The target was 4-oxalocrotonate tautomerase, a bacterial enzyme. The site was a mostly helical surface on which charged side chains lay among nonpolar ones.

Target sequence: MPLTLTLTEGVLPAGQEQLAFTRLSDAMIKWHGWTGNAAITANIVGSIHILPVSQTFSGSQPASVAFVEWKVPAFAFSSREIQSGYIEEATSIIHAMSGGRQPRERIWVNVVHAVDGAWGIGGMALTNAQLAG

The starting design was a helical minibinder of 92 residues: GEEEAARNLKIAKGLWYDYVEPYAIANVENYQEPELYGIVDQLAFLKHKIYNLVENKGALTPEEQAKVARLFEAFQKEYEKFKAFVARKAGQ

Folding the sequences together gives this model.
């Protein structure tokens, strides 16, 4: 389940981007009740992208942004409680870690379900069920 | 009943938006540390679980009403930890 964290430089205090990634990942695990599940934890991969303000946009204008993006199997992120709870918490984590300087309107949390059978891992085309183990 | 559950949600939201989240924002260095983060995270989680039950539409069963009451008691207990944290930091 790839997590991509895209941030304009300066949105978070320097050196805190890894902590933000960990907190966003841990919150996803918590909301699903997956704490201690090694198979699920092993499937959380991701990256952090820090971009200058000249390369991040809102309304076709340069602006500070934070984008939290997940790709998940169909069995994940499938209830309204999990969806609303995670999105609210992930937004609050980034907003608070920014010291309130990053407006909530420019913190976007998007979770995408991959097409079944389209998990390309190690050259294998895995289904959602095969990803779950 | 249902009126109590709605009141509990209103209180939890008020404490979160008026005190808990603003404190974390204003104290970002403490929020980087596990103690404050853990308290804030637990309050957010409990608030949202109460929200989901109360805003879930339609009448709450007696079991659901009891669950809201238990979640709100847990929220109040965690909020006492938050207040104790704030008081300790104010004395430094």

All structures and binding outcomes here were predicted in silico, and none was measured. In each round, one or more swaps were made in the binder that stood as the running best, and the variant was compared with it.

Round 1 put valine in place of Tyr37, which lay in the binder's third helix against target Arg23 and Ile93. The swap was predicted to be strongly deleterious. No reliable bound arrangement emerged, but a short, branched valine probably could not span the surface covered by the aromatic ring.

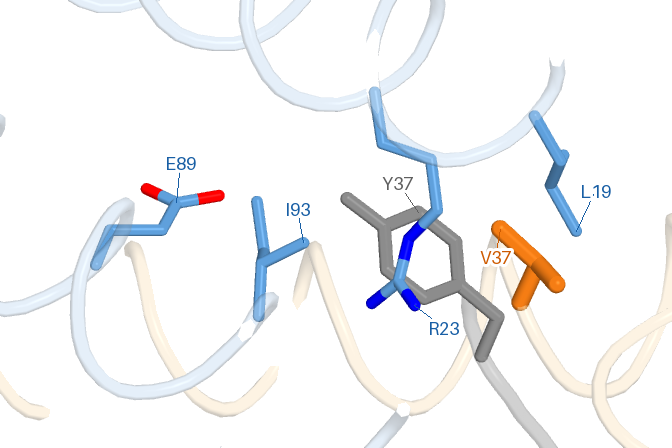
Valine in place of binder Tyr37 near target Leu19, Arg23, Glu89 and Ile93, with the old side chain gray, the new one orange and target residues blue. These views use one predicted model apiece and draw its polar contacts as dashes; some don't hold up in repeat predictions, and the text doesn't count them.

Round 2 combined tyrosine in place of Glu33, a loop residue that grazed target Arg23, with phenylalanine in place of Tyr37, the ring against target Arg23 and Ile93. The pair was expected to reduce affinity sharply, and the complex could not be modelled with confidence. Loss of the Tyr37 hydroxyl may have mattered, although its effect was not separated from that of the loop swap.

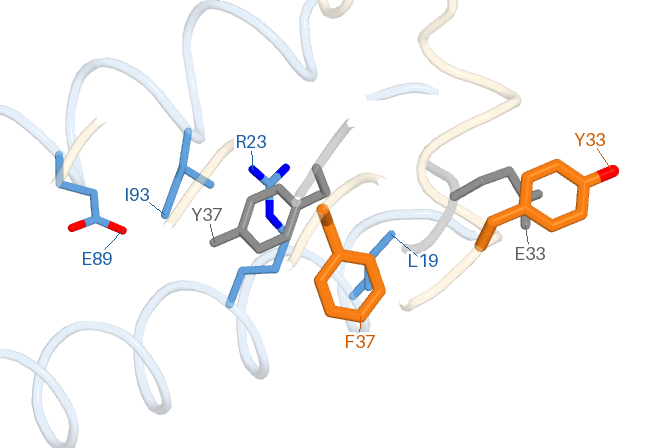
Phenylalanine in place of binder Tyr37 and tyrosine in place of Glu33, with target Arg23 and Ile93.

In round 3, aspartate stood in place of Phe45, a third-helix residue resting on target Lys30 and Trp31. This was predicted to impair binding severely. The variant's contacts were uncertain. Although an acid might seem a suitable partner for lysine, it probably could not replace the ring's nonpolar contact with the tryptophan and the lysine's hydrocarbon stem.

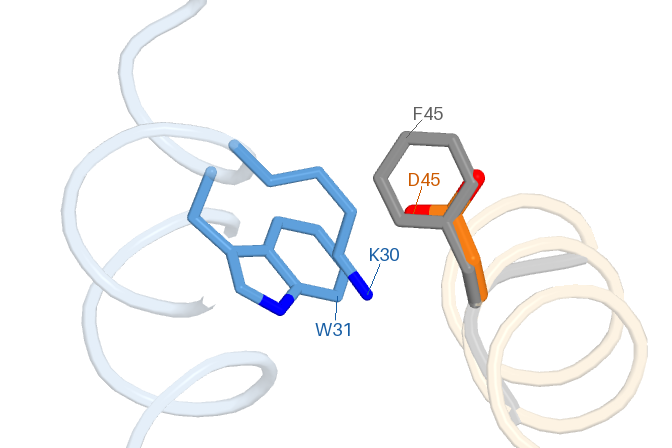
Aspartate in place of binder Phe45, laid onto the earlier design's pose beside target Lys30 and Trp31.

Round 4 introduced glutamine in place of Ile25 and asparagine in place of Lys49. The first-helix isoleucine had touched target His95, Ala96 and Gly99, while the third-helix lysine had formed a salt bridge with target Glu81. Together the swaps were predicted to be very harmful, leaving no dependable pose. A polar amide at a packing contact, the lost charge pair, or both could have been responsible.

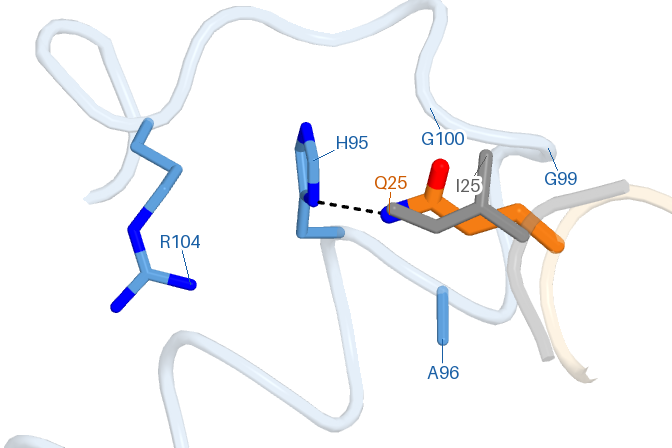
Glutamine in place of binder Ile25, with target His95, Ala96 and Gly99.

Round 5 tested asparagine in place of Asp41 and leucine in place of Phe45. In the third helix, Asp41 had paired with target Lys30 while lying near the like-charged target Glu89, and Phe45 had covered target Lys30 and Trp31. The combination was expected to reduce affinity greatly. No trustworthy complex resulted, perhaps because a salt bridge and a broad aromatic contact were removed at once.

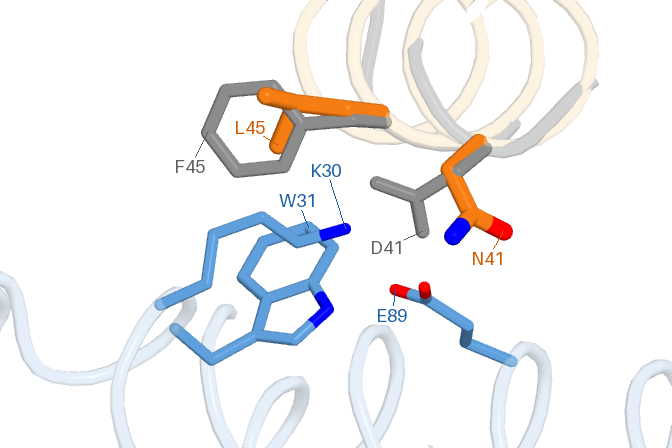
Asparagine in place of binder Asp41 and leucine in place of Phe45, overlaid on the earlier design's pose with target Lys30, Trp31 and Glu89.

Round 6 placed methionine in place of Asp41, the acid beside target Lys30 and Glu89. The swap was predicted to be highly deleterious, and the binder could not be positioned reliably. Methionine removed the like-charge pairing, but a long nonpolar side chain was probably a poor neighbour for two charged groups.

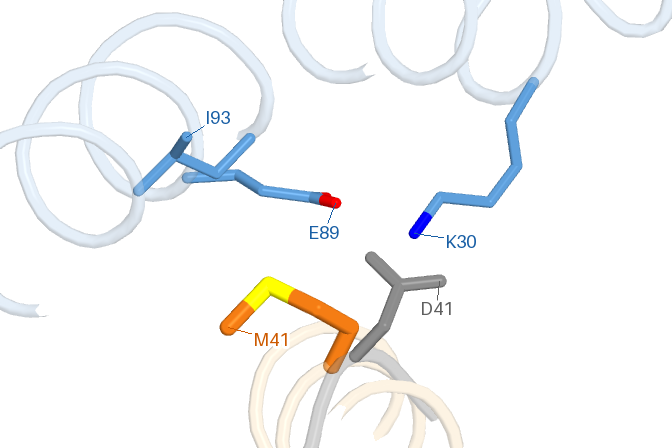
Methionine in place of binder Asp41, with target Lys30, Glu89 and Ile93.

Round 7 altered the first helix, with tyrosine in place of Glu21 and glutamine in place of Ile25. Glu21 had made a hydrogen bond to target Ser92 and a salt bridge to target Arg104; Ile25 had met target His95, Ala96 and Gly99. The swaps were predicted to impair binding greatly, and no convincing pose was found. Tyrosine could not have kept the salt bridge, though the glutamine, shared with round 4, may also have contributed.

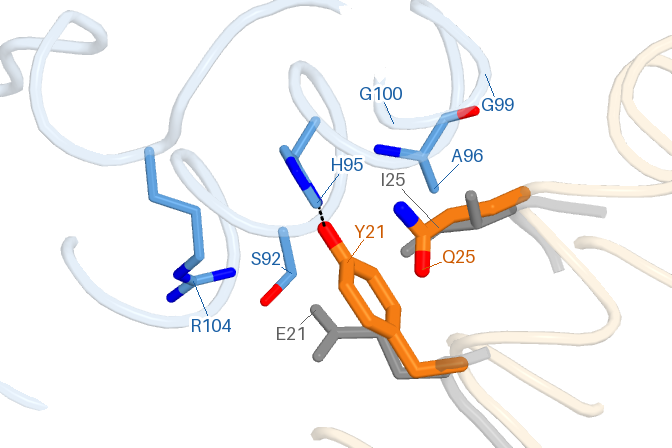
Glutamine in place of binder Ile25 and tyrosine in place of Glu21, with target Ser92, His95, Ala96 and Arg104.

Round 8 put tyrosine in place of Asn52, which touched target Glu81 from the third helix. The swap was expected to enhance affinity, and the variant became the running best. Tyr52 lay against both Arg80 and Glu81 of the target, while binder Ile25 lost contact with target His95. The larger ring probably helped by covering the stems of both charged side chains.

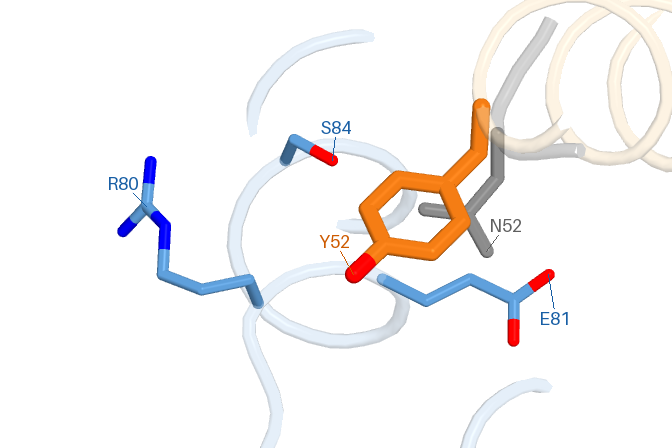
Tyrosine in place of binder Asn52, with target Arg80, Glu81 and Ser84.

In round 9, alanine stood in place of Ile25, which by then touched target Ala96 and Gly99. This was predicted to be beneficial and was carried forward. Ala25 retained only the Ala96 contact, but binder Gln32 now reached target Leu19, and binder Ala44 met target Glu89. A small, helix-favoring side chain may have allowed other parts of the binder to settle closer.

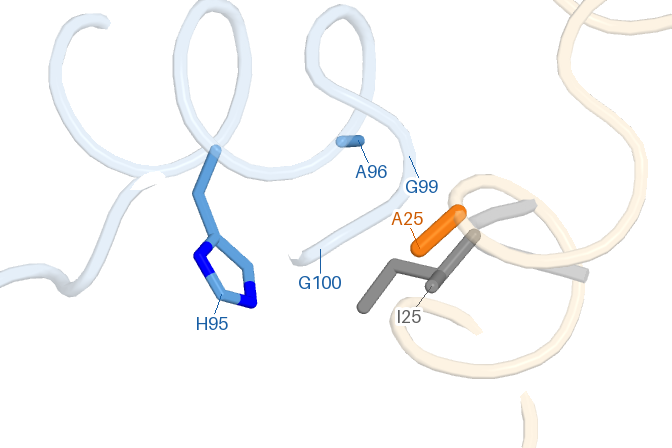
Alanine in place of binder Ile25, with target His95, Ala96 and Gly99.

Round 10 introduced arginine in place of Tyr37, whose ring then rested on target Arg23. The swap was predicted to be very harmful and yielded no reliable complex. Repulsion between the two arginines was plausible, but the results with valine and phenylalanine suggested a broader preference for tyrosine's shape and hydroxyl.

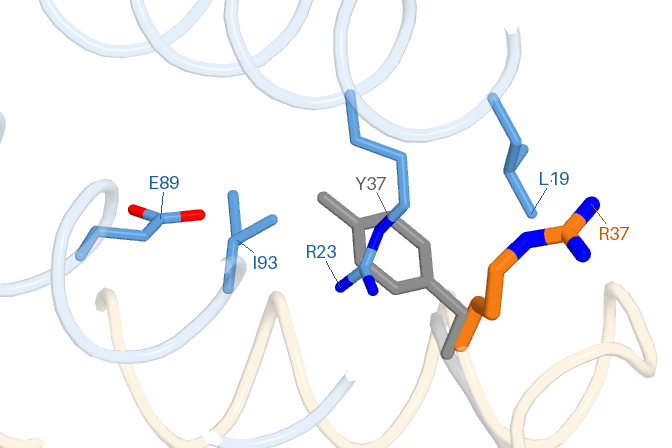
Arginine in place of binder Tyr37, with target Leu19, Arg23, Glu89 and Ile93.

Round 11 changed the second helix, with phenylalanine in place of Tyr31 and asparagine in place of Gln32. Both original residues had made backbone hydrogen bonds to target Arg23. Tyr31 had also lain against target Ala96 and Met97, while Gln32 had touched target Gln16 and Leu19 and hydrogen-bonded to the former. The pair was expected to reduce affinity substantially, and its contacts could not be assigned. Although both swaps were conservative, the missing hydroxyl or the shorter amide may have upset a close fit.

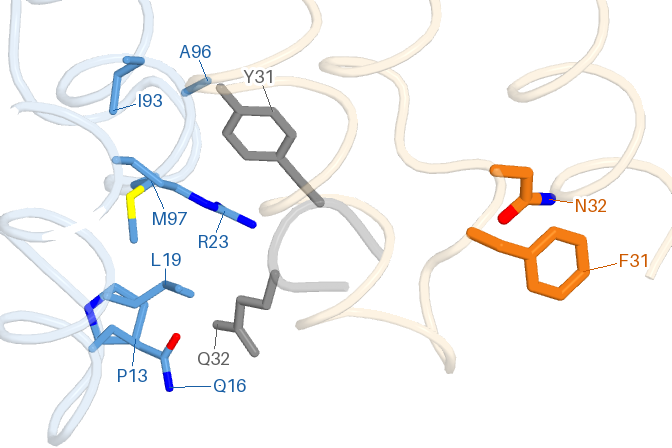
Asparagine in place of binder Gln32 and phenylalanine in place of Tyr31, laid onto the earlier design's pose with target Gln16, Leu19, Arg23, Ala96 and Met97.

Round 12 paired phenylalanine in place of Tyr31, the neighbour of target Arg23, Ala96 and Met97, with arginine in place of His48. This third-helix histidine had nestled against target Trp31, Ser84 and Gly85, hydrogen-bonding to Ser84, Glu88 and the Gly85 backbone. The combination was predicted to be strongly deleterious and gave no dependable arrangement. Arginine may have fitted the histidine's niche poorly, but Phe31, also present in round 11, remained a possible cause.

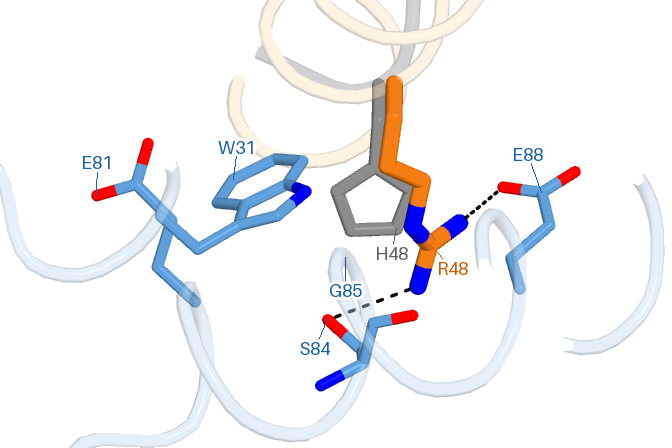
Arginine in place of binder His48, with target Trp31, Ser84, Gly85 and Glu88.

Round 13 tested tyrosine in place of Glu33 and serine in place of Asp41. Glu33 had only brushed target Arg23, whereas Asp41 had leaned on target Lys30 and formed a salt bridge with it, close to target Glu89. The swaps were predicted to improve binding, and both entered the running best. Tyr33 remained peripheral, but Ser41 hydrogen-bonded to both Lys30 and Glu89 and added a backbone hydrogen bond with the lysine. Binder Tyr37 regained target Ile93, while binder Gln32 lost its packing against target Gln16 and Leu19. The contacts suggested, without isolating the cause, that a small neutral hydroxyl suited both charges.

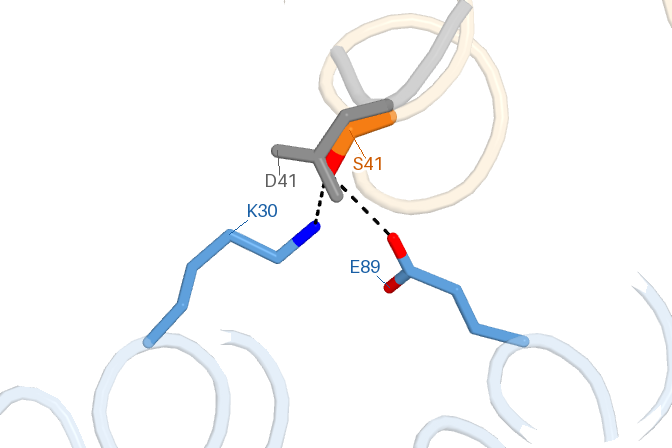
Serine in place of binder Asp41, with target Lys30 and Glu89.

Round 14 put glutamate in place of Tyr33, which skimmed target Arg23, and glutamate in place of Asn56, a third-helix residue with no stable target contact. The pair was predicted to be helpful and was kept. Glu56 formed a salt bridge with target Arg80, and binder Gln32 again lay against target Gln16. Since the restored Glu33 hardly touched the target, the new charge pair was the likelier explanation, although neither swap was tested alone.

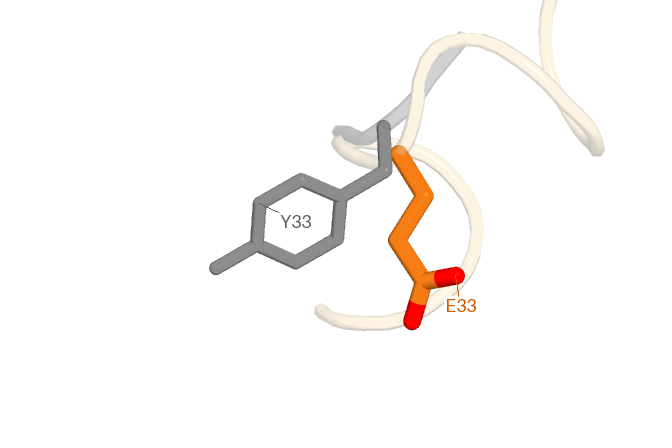
Glutamate in place of binder Tyr33, with no target residue near enough to be drawn.

In round 15, glutamine stood in place of Tyr17, a first-helix residue hydrogen-bonded to target Glu88. The swap was predicted to be neutral, and the running best was unchanged. Gln17 made no persistent target contact. The lost bond probably contributed little, perhaps because binder Lys47 and His48 also engaged that glutamate.

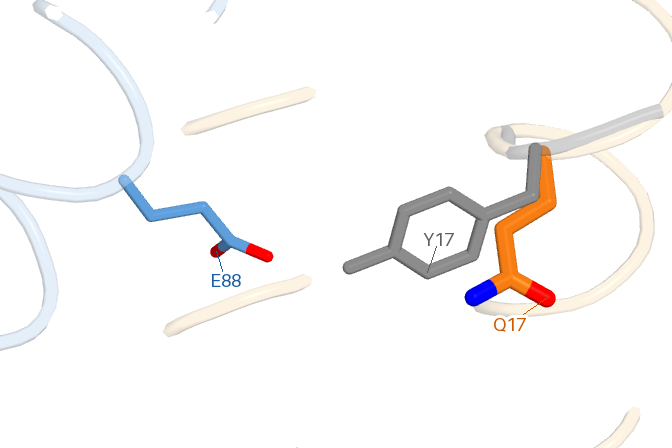
Glutamine in place of binder Tyr17, with target Glu88.

Round 16 introduced asparagine in place of Trp16, which made only glancing contact with target Ser92 from the first helix. The swap was predicted to be harmless but offered no gain and was not kept. Asn16 had no steady partner. Binder Ala25, Ala44 and Lys49 lost their respective contacts with target Ala96, Glu89 and Trp31; binder Gln32 reached target Leu19, and binder Glu21 approached the like-charged target Glu88. These shifts did not readily explain the unchanged outcome, though the tryptophan's marginal position was consistent with it.

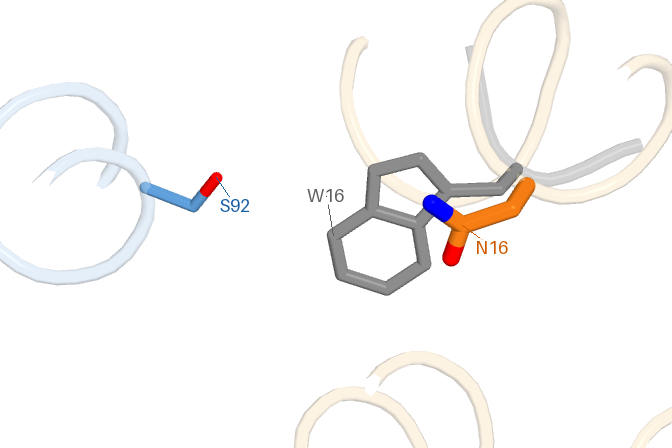
Asparagine in place of binder Trp16, with target Ser92.

Round 17 combined arginine in place of Phe45, the ring on target Lys30 and Trp31, with arginine in place of His48, which engaged target Trp31, Ser84, Gly85 and Glu88. The swaps were predicted to impair binding severely and were not retained. Both arginines preserved the earlier packing partners, but Arg45 brought a positive charge close to target Lys30. Arg48 formed a salt bridge with target Glu88 and lost the hydrogen bond to the Gly85 backbone. Binder Ser41 also lost its bonds to Lys30, and binder Ala44 parted from target Glu89. Repulsion and disrupted hydrogen bonding probably outweighed the new salt bridge.

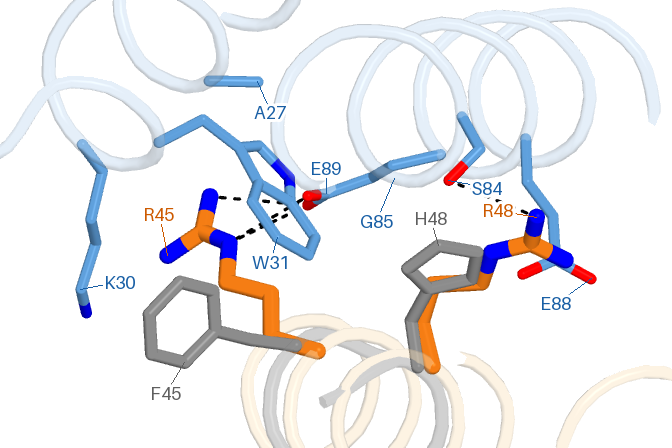
Arginines in place of binder His48 and Phe45, with target Lys30, Trp31, Ser84, Gly85 and Glu88.

The best design overall was the one from round 14: GEEEAARNLKIAKGLWYDYVEPYAAANVENYQEPELYGIVSQLAFLKHKIYYLVEEKGALTPEEQAKVARLFEAFQKEYEKFKAFVARKAGQ

It carried alanine in place of Ile25, serine in place of Asp41, tyrosine in place of Asn52 and glutamate in place of Asn56. Together, these swaps were expected to enhance affinity greatly over the start, and the interface was modelled with confidence.

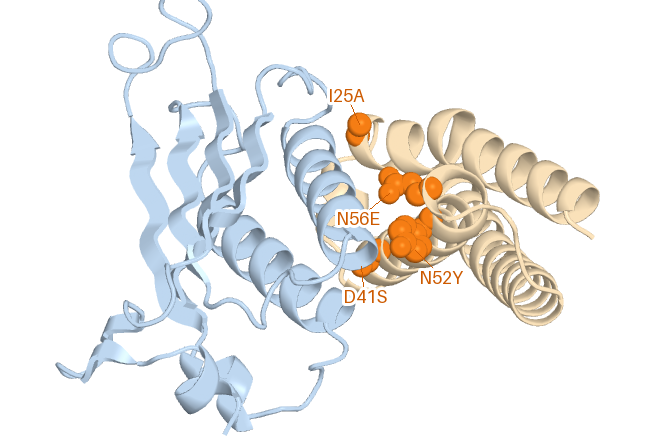
The whole final complex, with the target pale blue, the binder pale orange and side chains that differ from the start as orange spheres.

The predictions favored a binder whose third helix carried much of the interface through aromatic side chains: tyrosine at position 37 against target Arg23 and Ile93, phenylalanine at 45 against target Lys30 and Trp31, and tyrosine at 52 against target Arg80 and Glu81. They also favored a small alanine at 25, facing target Ala96. Each of these preferences was supported by a single swap.

Paired swaps pointed, less certainly, to serine at binder position 41 between target Lys30 and Glu89, and to glutamate at 56 opposite target Arg80. They likewise supported keeping binder His48 with its hydrogen bonds, binder Tyr31 and Gln32 beside target Arg23, and the salt bridges from binder Glu21 and Lys49 to target Arg104 and Glu81. Binder positions 16, 17 and 33 appeared more permissive. The predictions argued against replacing Tyr37, putting either charge at 45 or placing a long nonpolar side chain at 41, and, on paired evidence alone, against glutamine at 25, phenylalanine at 31 and arginine at 48.